# A nanobody on an NTF2 family protein: reading an interface through its substitutions

Target, a nuclear transport factor 2 (NTF2) family protein from Pseudomonadota: MILEEERNLTVSRLYEELYNSDIERFVAECYTTGCVVNGGFIRGHEQFIQVERDVLAAAPKRKMRVDRRHVTGKVVVVEAVLLDPEQGDDWNLPFCAVLTCRDGKIAADWTYADFSKWPGLTGL

Starting design, a nanobody (VHH): DVQLQASGGGSVQAGGSLRLSCVASQNISDFYAVGWYRQVPGSQRERVALIVFGSIDYAGSVEGRFTISRDNAKNSIYLQMNNLKPEDSAVYYCRAKSLGSYWGQGTQVTVSS

Folding the sequences together gives this model.
Amino acid sequence: MILEEERNLTVSRLYEELYNSDIERFVAECYTTGCVVNGGFIRGHEQFIQVERDVLAAAPKRKMRVDRRHVTGKVVVVEAVLLDPEQGDDWNLPFCAVLTCRDGKIAADWTYADFSKWPGLTGL
Amino acid sequence: DVQLQASGGGSVQAGGSLRLSCVASQNISDFYAVGWYRQVPGSQRERVALIVFGSIDYAGSVEGRFTISRDNAKNSIYLQMNNLKPEDSAVYYCRAKSLGSYWGQGTQVTVSS
Repeated sequence: MILEEERNLTVSRLYEELYNSDIERFVAECYTTGCVVNGGFIRGHEQFIQVERDVLAAAPKRKMRVDRRHVTGKVVVVEAVLLDPEQGDDWNLPFCAVLTCRDGKIAADWTYADFSKWPGLTGL
Repeated sequence: DVQLQASGGGSVQAGGSLRLSCVASQNISDFYAVGWYRQVPGSQRERVALIVFGSIDYAGSVEGRFTISRDNAKNSIYLQMNNLKPEDSAVYYCRAKSLGSYWGQGTQVTVSS
């Protein structure tokens, strides 16, 4: 494993930790200021934090569990589950995120999931 | 900011069809959620159909009968409504969401038996 890949794996671990503890730090510390999510539906920290605030408001106890990480150069792929400790396993929402890193932060994030089931994205 | 203009409502007999249109005043191609909601007087506004990050969700009462689509080149959101029932009568509102959430003024749909 090269030093670039070790750095990118490190941010992918912080990604899980901060998502579960502090979404403002999750975005600010893991993502570049010009980050692009899902091809530009979300651009930059302000939009990203607001989307994640909506998710957290709908599911305040939700957590991410990363099950597997795959690193090649600047790309880390995470296979993960969004879960809620107050719900049963039937609530679990699997996802796969393709994280393209630059200078130890995530510059682009392509997350694949059934967003119609995602908390906070379908409400008023 | 962004203004949404809904149209295409009207009166039809049960079993009929209508196509609702919603035109945005600005480019909404980057909005992560667009959709249609409806409201009967005295009730809360209810979700009818959404596109969210490309995933489509329908209320159970309309699934199989209604189809949502968007045309980003025309800054438009559509709702094709087939096999209409009297319980589909409502004011229909379009919505587009990014940092802000924007609503159309609504268009009345009336389905008679």

## The site

Residues are numbered sequentially along each chain shown, not by an antibody scheme. Every structure and every outcome here is computed; none was measured.

The target offers a greasy patch (Phe41, Ile42, Val51, Phe115, Leu121), a polar helix stretch (Glu46, Gln47, Gln50, Asp54) and a C-terminal tail, Gly120 to Leu124, with exposed backbone. In the starting model, the binder's Tyr32 (CDR1) and Phe53 (CDR2) cover the greasy patch, its Lys97 (CDR3) pairs with the target's Asp54, and its Leu99 (CDR3) lies on the helix.

Each mutant is compared with the template, the best design so far. A mutant predicted to bind better becomes the new template; otherwise the template stands.

## CDR1 and CDR3 at the helix and tail

D30T replaces an acidic CDR1 residue with a small neutral one. How does the mutant compare?

Result: It is predicted to bind about as well as the template, which stays. Asp30 only grazes the target's Gly40 and Phe41, and Thr30 does the same, so little changes at the interface.

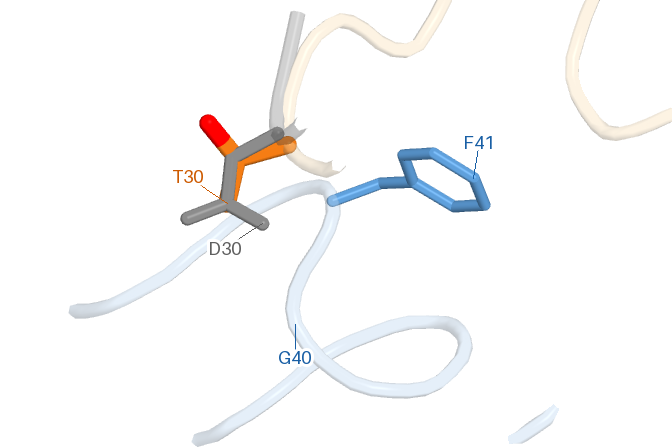
Close-up of D30T, with the old side chain in gray, the new one in orange and the target's Gly40 and Phe41 in blue. In every panel, a dashed line is a polar contact in that particular model; the text counts only contacts that most of the models share.

K97R swaps one positive CDR3 side chain for another. Does the choice matter?

Result: The mutant is a better predicted binder and becomes the template. Arg97 keeps Lys97's salt bridge with the target's Asp54 and adds hydrogen bonds to the backbone of Gly120 and Leu121. Arginine can form more hydrogen bonds than lysine, which probably outweighs contacts lost by the binder's Ser55 and Leu99.

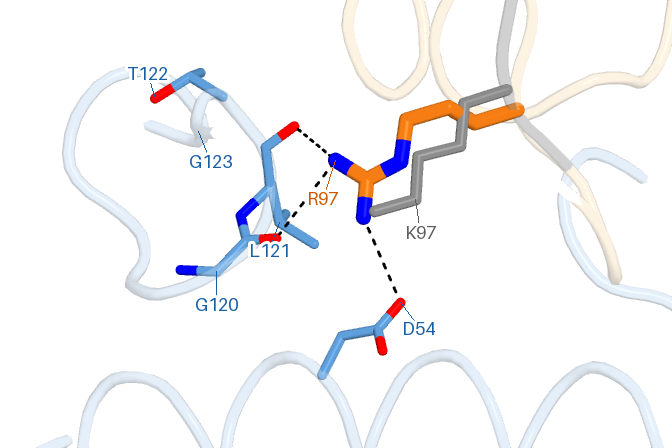
Close-up of K97R beside the target's Asp54, Gly120, Leu121, Thr122 and Gly123.

R95Y + L99R puts an aromatic ring at one CDR3 position and a positive charge at another. What follows?

Result: The double mutant is predicted to bind worse. Arg95 had hydrogen bonded to the backbone of the target's Gly123 and packed on Leu124, while Leu99 packed on Glu46 and Gln50. The model cannot place the mutant's interface with confidence, so the blame cannot be divided between the two substitutions.

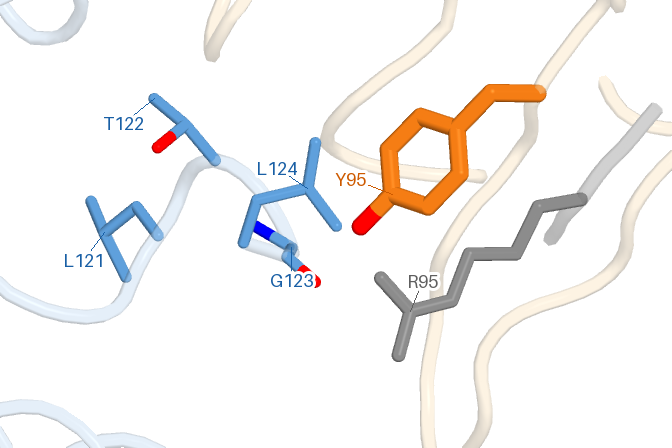
Close-up of R95Y beside the target's Leu121, Thr122, Gly123 and Leu124.

L99I exchanges one greasy CDR3 side chain for another of equal size. Is the shape important?

Result: This mutant is a poorer predicted binder. Leu99 packs on the target's Glu46 and Gln50; Ile99 keeps Glu46 but trades Gln50 for Gln47. Isoleucine's different branching may suit this surface less well.

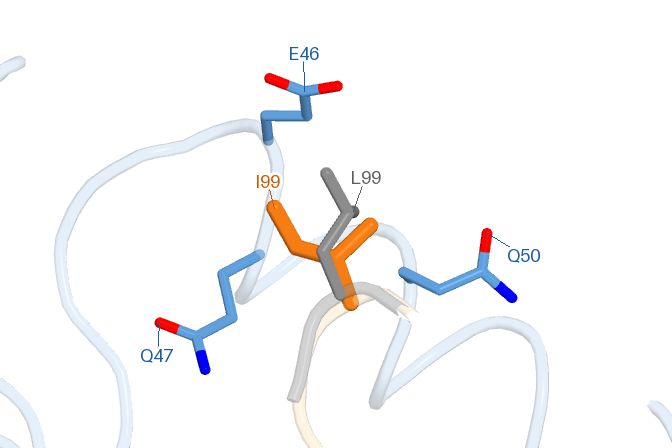
Close-up of L99I beside the target's Glu46, Gln47 and Gln50.

## Position 33 and CDR2 at the tail and Phe115

A33W puts a large aromatic side chain in place of a methyl group in CDR1. What does the added size do?

Result: The substitution is predicted to stabilize the complex by a wide margin, and Trp33 joins the template. Ala33 merely grazes the target's Leu121. Trp33 hydrogen bonds to that residue's backbone and packs on Leu124. The binder's Arg47 also gains contact with Thr122, though Tyr37 and Arg95 give up tail contacts. Tryptophan's large, mostly nonpolar surface likely drives the gain.

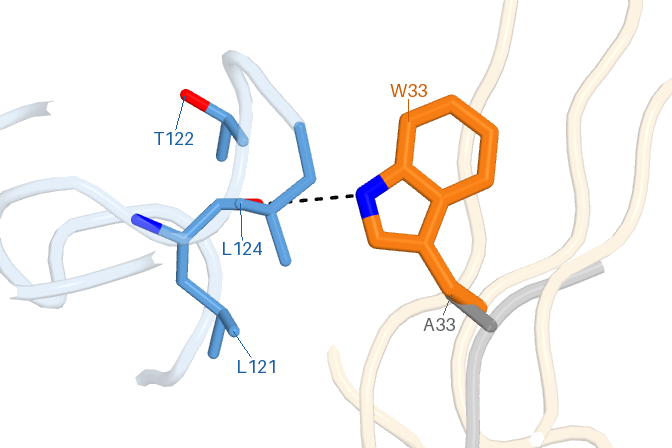
Close-up of A33W beside the target's Leu121, Thr122 and Leu124.

S55N lengthens a small polar side chain in CDR2. Does the target accept it?

Result: The mutant is predicted to bind far worse. Like Ser55, Asn55 hydrogen bonds to the backbone of the target's Phe115 and packs on that residue, but it touches Asp114 instead of Ser116. Elsewhere Trp33 loses Leu124. These modest shifts do not fully explain so large a drop.

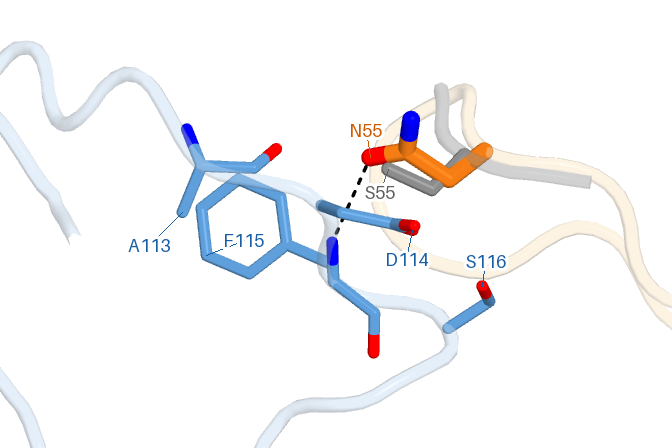
Close-up of S55N beside the target's Ala113, Asp114, Phe115 and Ser116.

S55N + S98R pairs that CDR2 substitution with a long, positive side chain in CDR3. How does the pair fare?

Result: It is a far poorer predicted binder than the template. Ser98 had only brushed the target's Gln47, and neither new side chain is placed with confidence. S55N alone already scored poorly, so the effect of S98R remains unclear.

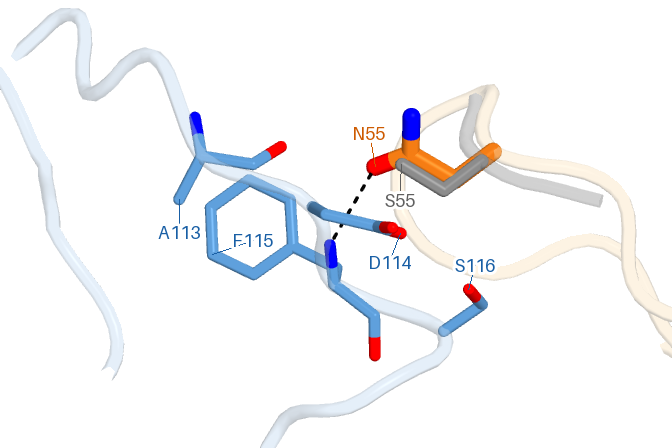
Close-up of S55N, from the S55N + S98R mutant, beside the target's Ala113, Asp114, Phe115 and Ser116.

## Tyr32 and the CDR3 tip

Y32L replaces an aromatic CDR1 side chain with an aliphatic one. Is greasiness enough?

Result: The substitution is predicted to destabilize the complex strongly. Tyr32 packs on the target's Phe41 and Val51; with Leu32 the model finds no pose it trusts. Loss of the flat aromatic ring is a likely cause.

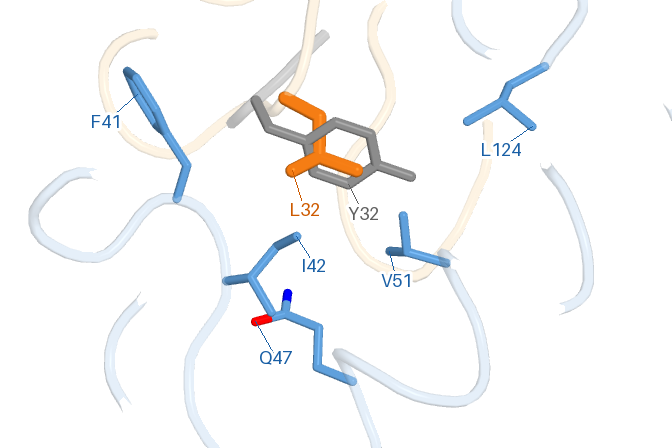
Close-up of Y32L beside the target's Phe41, Ile42, Gln47, Val51 and Leu124.

L99G removes a whole side chain from CDR3. What is its loss worth?

Result: The mutant is predicted to bind far worse. Leu99 packs on the target's Gln47, whereas Gly99 just grazes Gln50, and Trp33 loses its packing on Leu124. Glycine has no side chain with which to replace the lost contact.

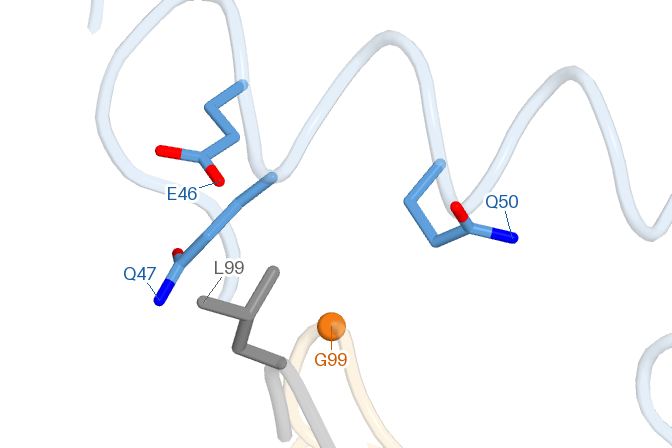
Close-up of L99G beside the target's Glu46, Gln47 and Gln50.

R97Y + S98K removes a positive charge from one CDR3 position and adds one next door. Can the charge move over?

Result: Evidently not in this model: the double mutant is a far poorer predicted binder. Arg97 had held a salt bridge with the target's Asp54 and packed on Leu124. Tyrosine cannot replace that charge pairing, but with no reliable pose, the share due to S98K is unknown.

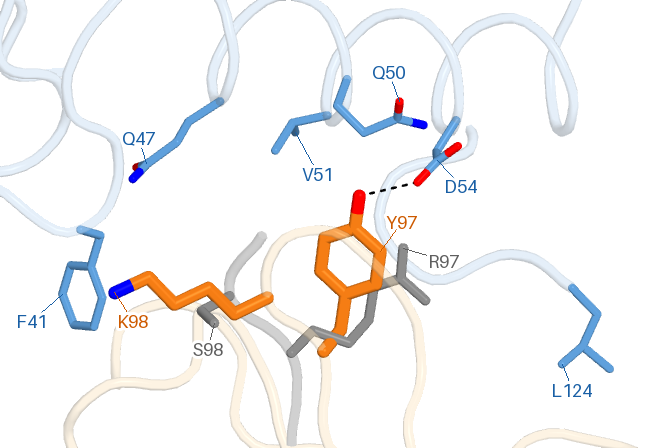
Close-up of R97Y + S98K beside the target's Phe41, Gln47, Gln50, Val51, Asp54 and Leu124.

Y32W keeps an aromatic ring in CDR1 but enlarges it. Is bigger better here?

Result: The complex is predicted to be much less stable. Trp32 keeps the packing on the target's Phe41 and Val51 and even adds Leu124, yet Trp33 loses Leu124 and Arg47 loses Thr122. The larger ring may crowd its neighbors.

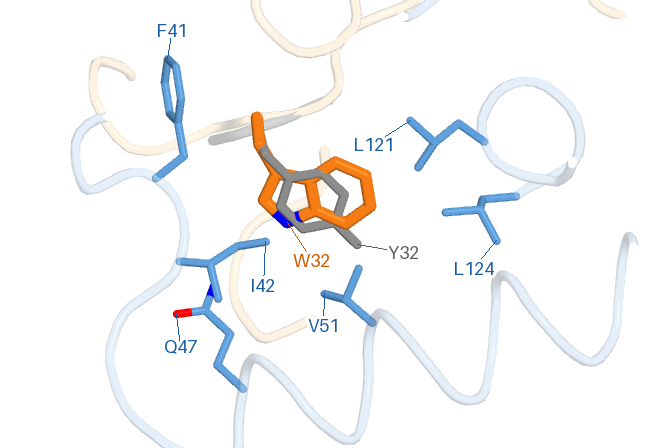
Close-up of Y32W beside the target's Phe41, Ile42, Gln47, Val51, Leu121 and Leu124.

## CDR1 and CDR2 in combination

F31N + D57K makes a greasy CDR1 residue polar and reverses a charge in CDR2. What happens?

Result: The pair is predicted to bind far worse. Phe31 and Asp57 only skim the target, at Phe41 and Ser116 respectively, so lost contacts do not account for the size of the drop. The mutant has no trustworthy pose, and the two effects cannot be separated.

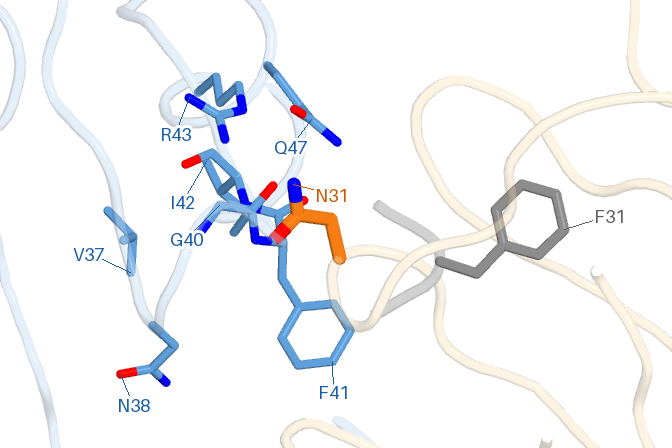
Close-up of F31N, with the variant laid onto the earlier design's pose, beside the target's Val37, Asn38, Gly40, Phe41, Ile42, Arg43 and Gln47.

D30L + W33F makes one CDR1 residue greasy and trims the aromatic group at another. Will a smaller ring do?

Result: The double mutant is a poorer predicted binder. Trp33's hydrogen bond to the backbone of the target's Leu121 disappears, as does its packing on Leu124; Phe33 only skims Leu121 and Thr122. Phenylalanine's side chain cannot hydrogen bond, a plausible part of the loss, though D30L may contribute.

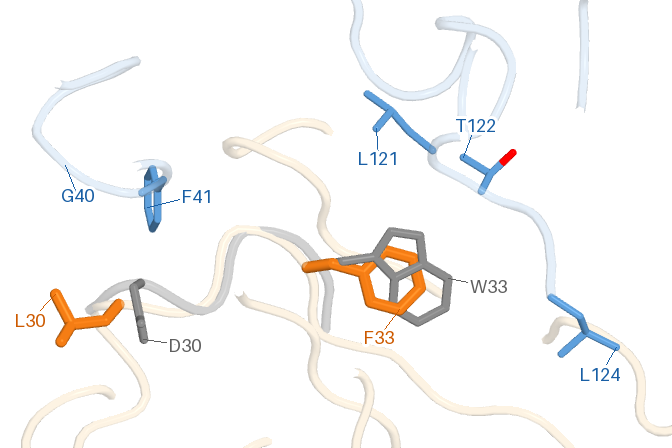
Close-up of D30L + W33F beside the target's Gly40, Phe41, Leu121, Thr122 and Leu124.

D30T + S55N brings together two substitutions already seen separately. Do their effects simply add?

Result: They do not appear to: the pair is predicted to bind better than the template, and both substitutions are carried forward. Asn55 now hydrogen bonds to the backbone of the target's Ala113 as well as Phe115. Trp33 shifts its packing from Leu124 to Leu121 and Gly123, and Tyr37 gains a hydrogen bond to Gly123's backbone. S55N alone fell far short on this same template, so Thr30 seems to make Asn55 acceptable, though its light contacts do not show how.

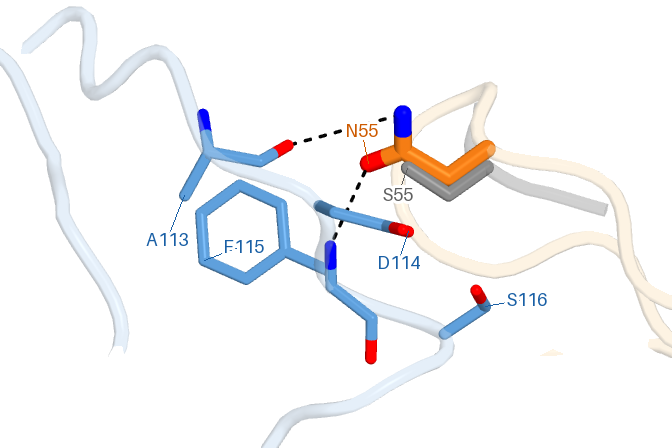
Close-up of S55N, from the D30T + S55N mutant, beside the target's Ala113, Asp114, Phe115 and Ser116.

## The CDR3 tip, CDR2 and the edge of CDR1

S98R + L99G adds a long charged side chain and deletes its greasy neighbor in CDR3. Can one offset the other?

Result: The mutant is predicted to bind far worse. Leu99's packing on the target's Glu46 and Gln47 vanishes, and neither new residue makes steady contact. Tyr37 and Arg95 gain tail contacts, but Trp33, Arg47 and Leu50 each lose one. Flexible, charged arginine is apparently no substitute for leucine's packing.

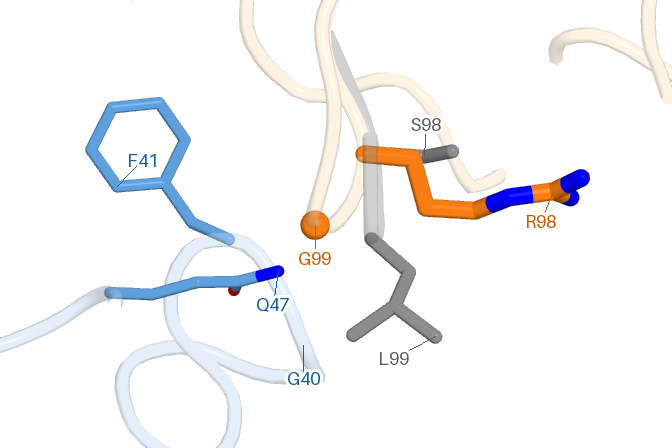
Close-up of L99G + S98R, with the old binder laid onto the new pose, beside the target's Gly40, Phe41 and Gln47.

L50S + F53Y makes two greasy CDR2 positions more polar. How much does that cost?

Result: A great deal: the pair is predicted to destabilize the complex strongly. Leu50 had packed on the target's Ser116 and Thr122, and Phe53 on Asn38, Phe41, Ile42, Phe115 and Leu121. Added polarity probably suits this greasy patch badly, but no confident model shows which substitution matters more.

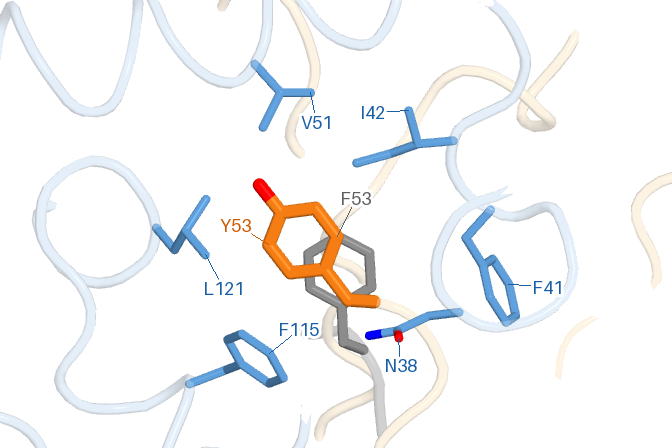
Close-up of F53Y beside the target's Asn38, Phe41, Ile42, Val51, Phe115 and Leu121.

S29Y places a bulky aromatic residue at the edge of CDR1. Does it find a partner?

Result: Hardly, and the mutant is a far poorer predicted binder. Ser29 grazes the target's Phe41; Tyr29 only grazes Gly40 and Phe41. Meanwhile Trp33 loses its packing on Leu121 and Gly123, and Tyr37 loses its hydrogen bond. The extra bulk may disturb CDR1.

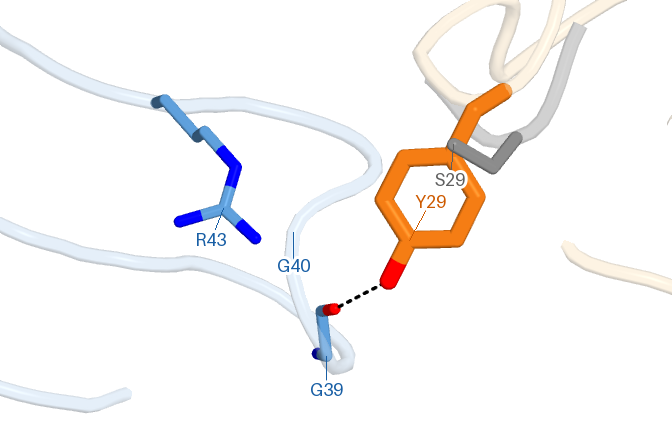
Close-up of S29Y beside the target's Gly39, Gly40 and Arg43.

G54N + L99G adds a polar side chain in CDR2 and removes a greasy one in CDR3. What does the combination do?

Result: It is predicted to bind better than the template, and both substitutions are kept. Leu99's packing on the target's Glu46 and Gln47 is gone, but the backbone of Gly99 now hydrogen bonds to Gln50, and that of Ser98 to Gln47. Asn54 only grazes Phe41 and Trp110. The new backbone bonds, absent from both earlier L99G mutants, may compensate for the lost packing; what G54N contributes is not isolated.

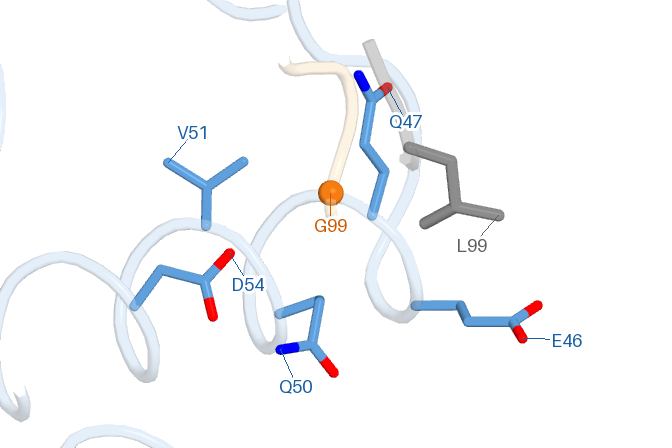
Close-up of L99G, from the G54N + L99G mutant, beside the target's Glu46, Gln47, Gln50, Val51 and Asp54.

## The final design

The last template is the best design overall, predicted to bind far better than the starting one. It carries D30T, A33W, G54N, S55N, K97R and L99G.

Final design: DVQLQASGGGSVQAGGSLRLSCVASQNISTFYWVGWYRQVPGSQRERVALIVFNNIDYAGSVEGRFTISRDNAKNSIYLQMNNLKPEDSAVYYCRARSGGSYWGQGTQVTVSS

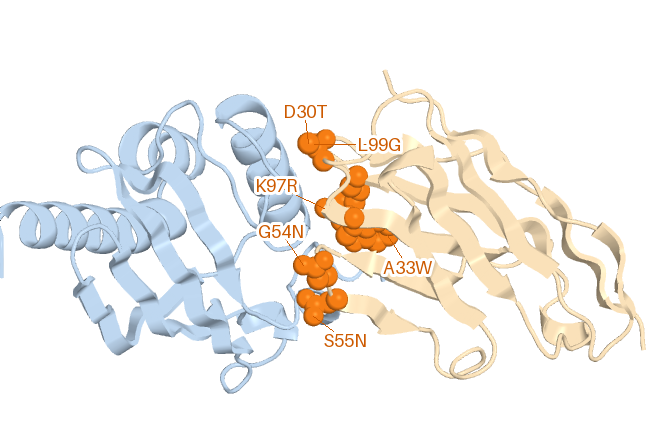
The whole final complex, with the target in pale blue, the binder in pale orange and the side chains that differ from the start as orange spheres.

## What this target wants from a binder

The predictions favor aromatic and greasy side chains over the target's Phe41, Ile42, Val51, Phe115 and Leu121. Tyrosine is the best choice tried at binder position 32, where leucine and tryptophan both do far worse. Phe53 and Leu50 look worth keeping greasy, though they were changed only together.

At the tail, tryptophan at 33 is the clearest single gain, combining packing with a hydrogen bond to backbone. Arginine at 97 is favored over lysine; in the final model it hydrogen bonds to Gly120's backbone, while the Asp54 salt bridge is no longer listed.

Some choices depend on their surroundings. Asparagine at 55 is favored only alongside Thr30, and glycine at 99 only in the mutant that also gained Asn54. At 98, the predictions favor small serine: lysine and arginine appear only in failing pairs. They also advise against bulk at 29 and, less certainly, against changing Phe31, Asp57 or Arg95, which were tested only in pairs.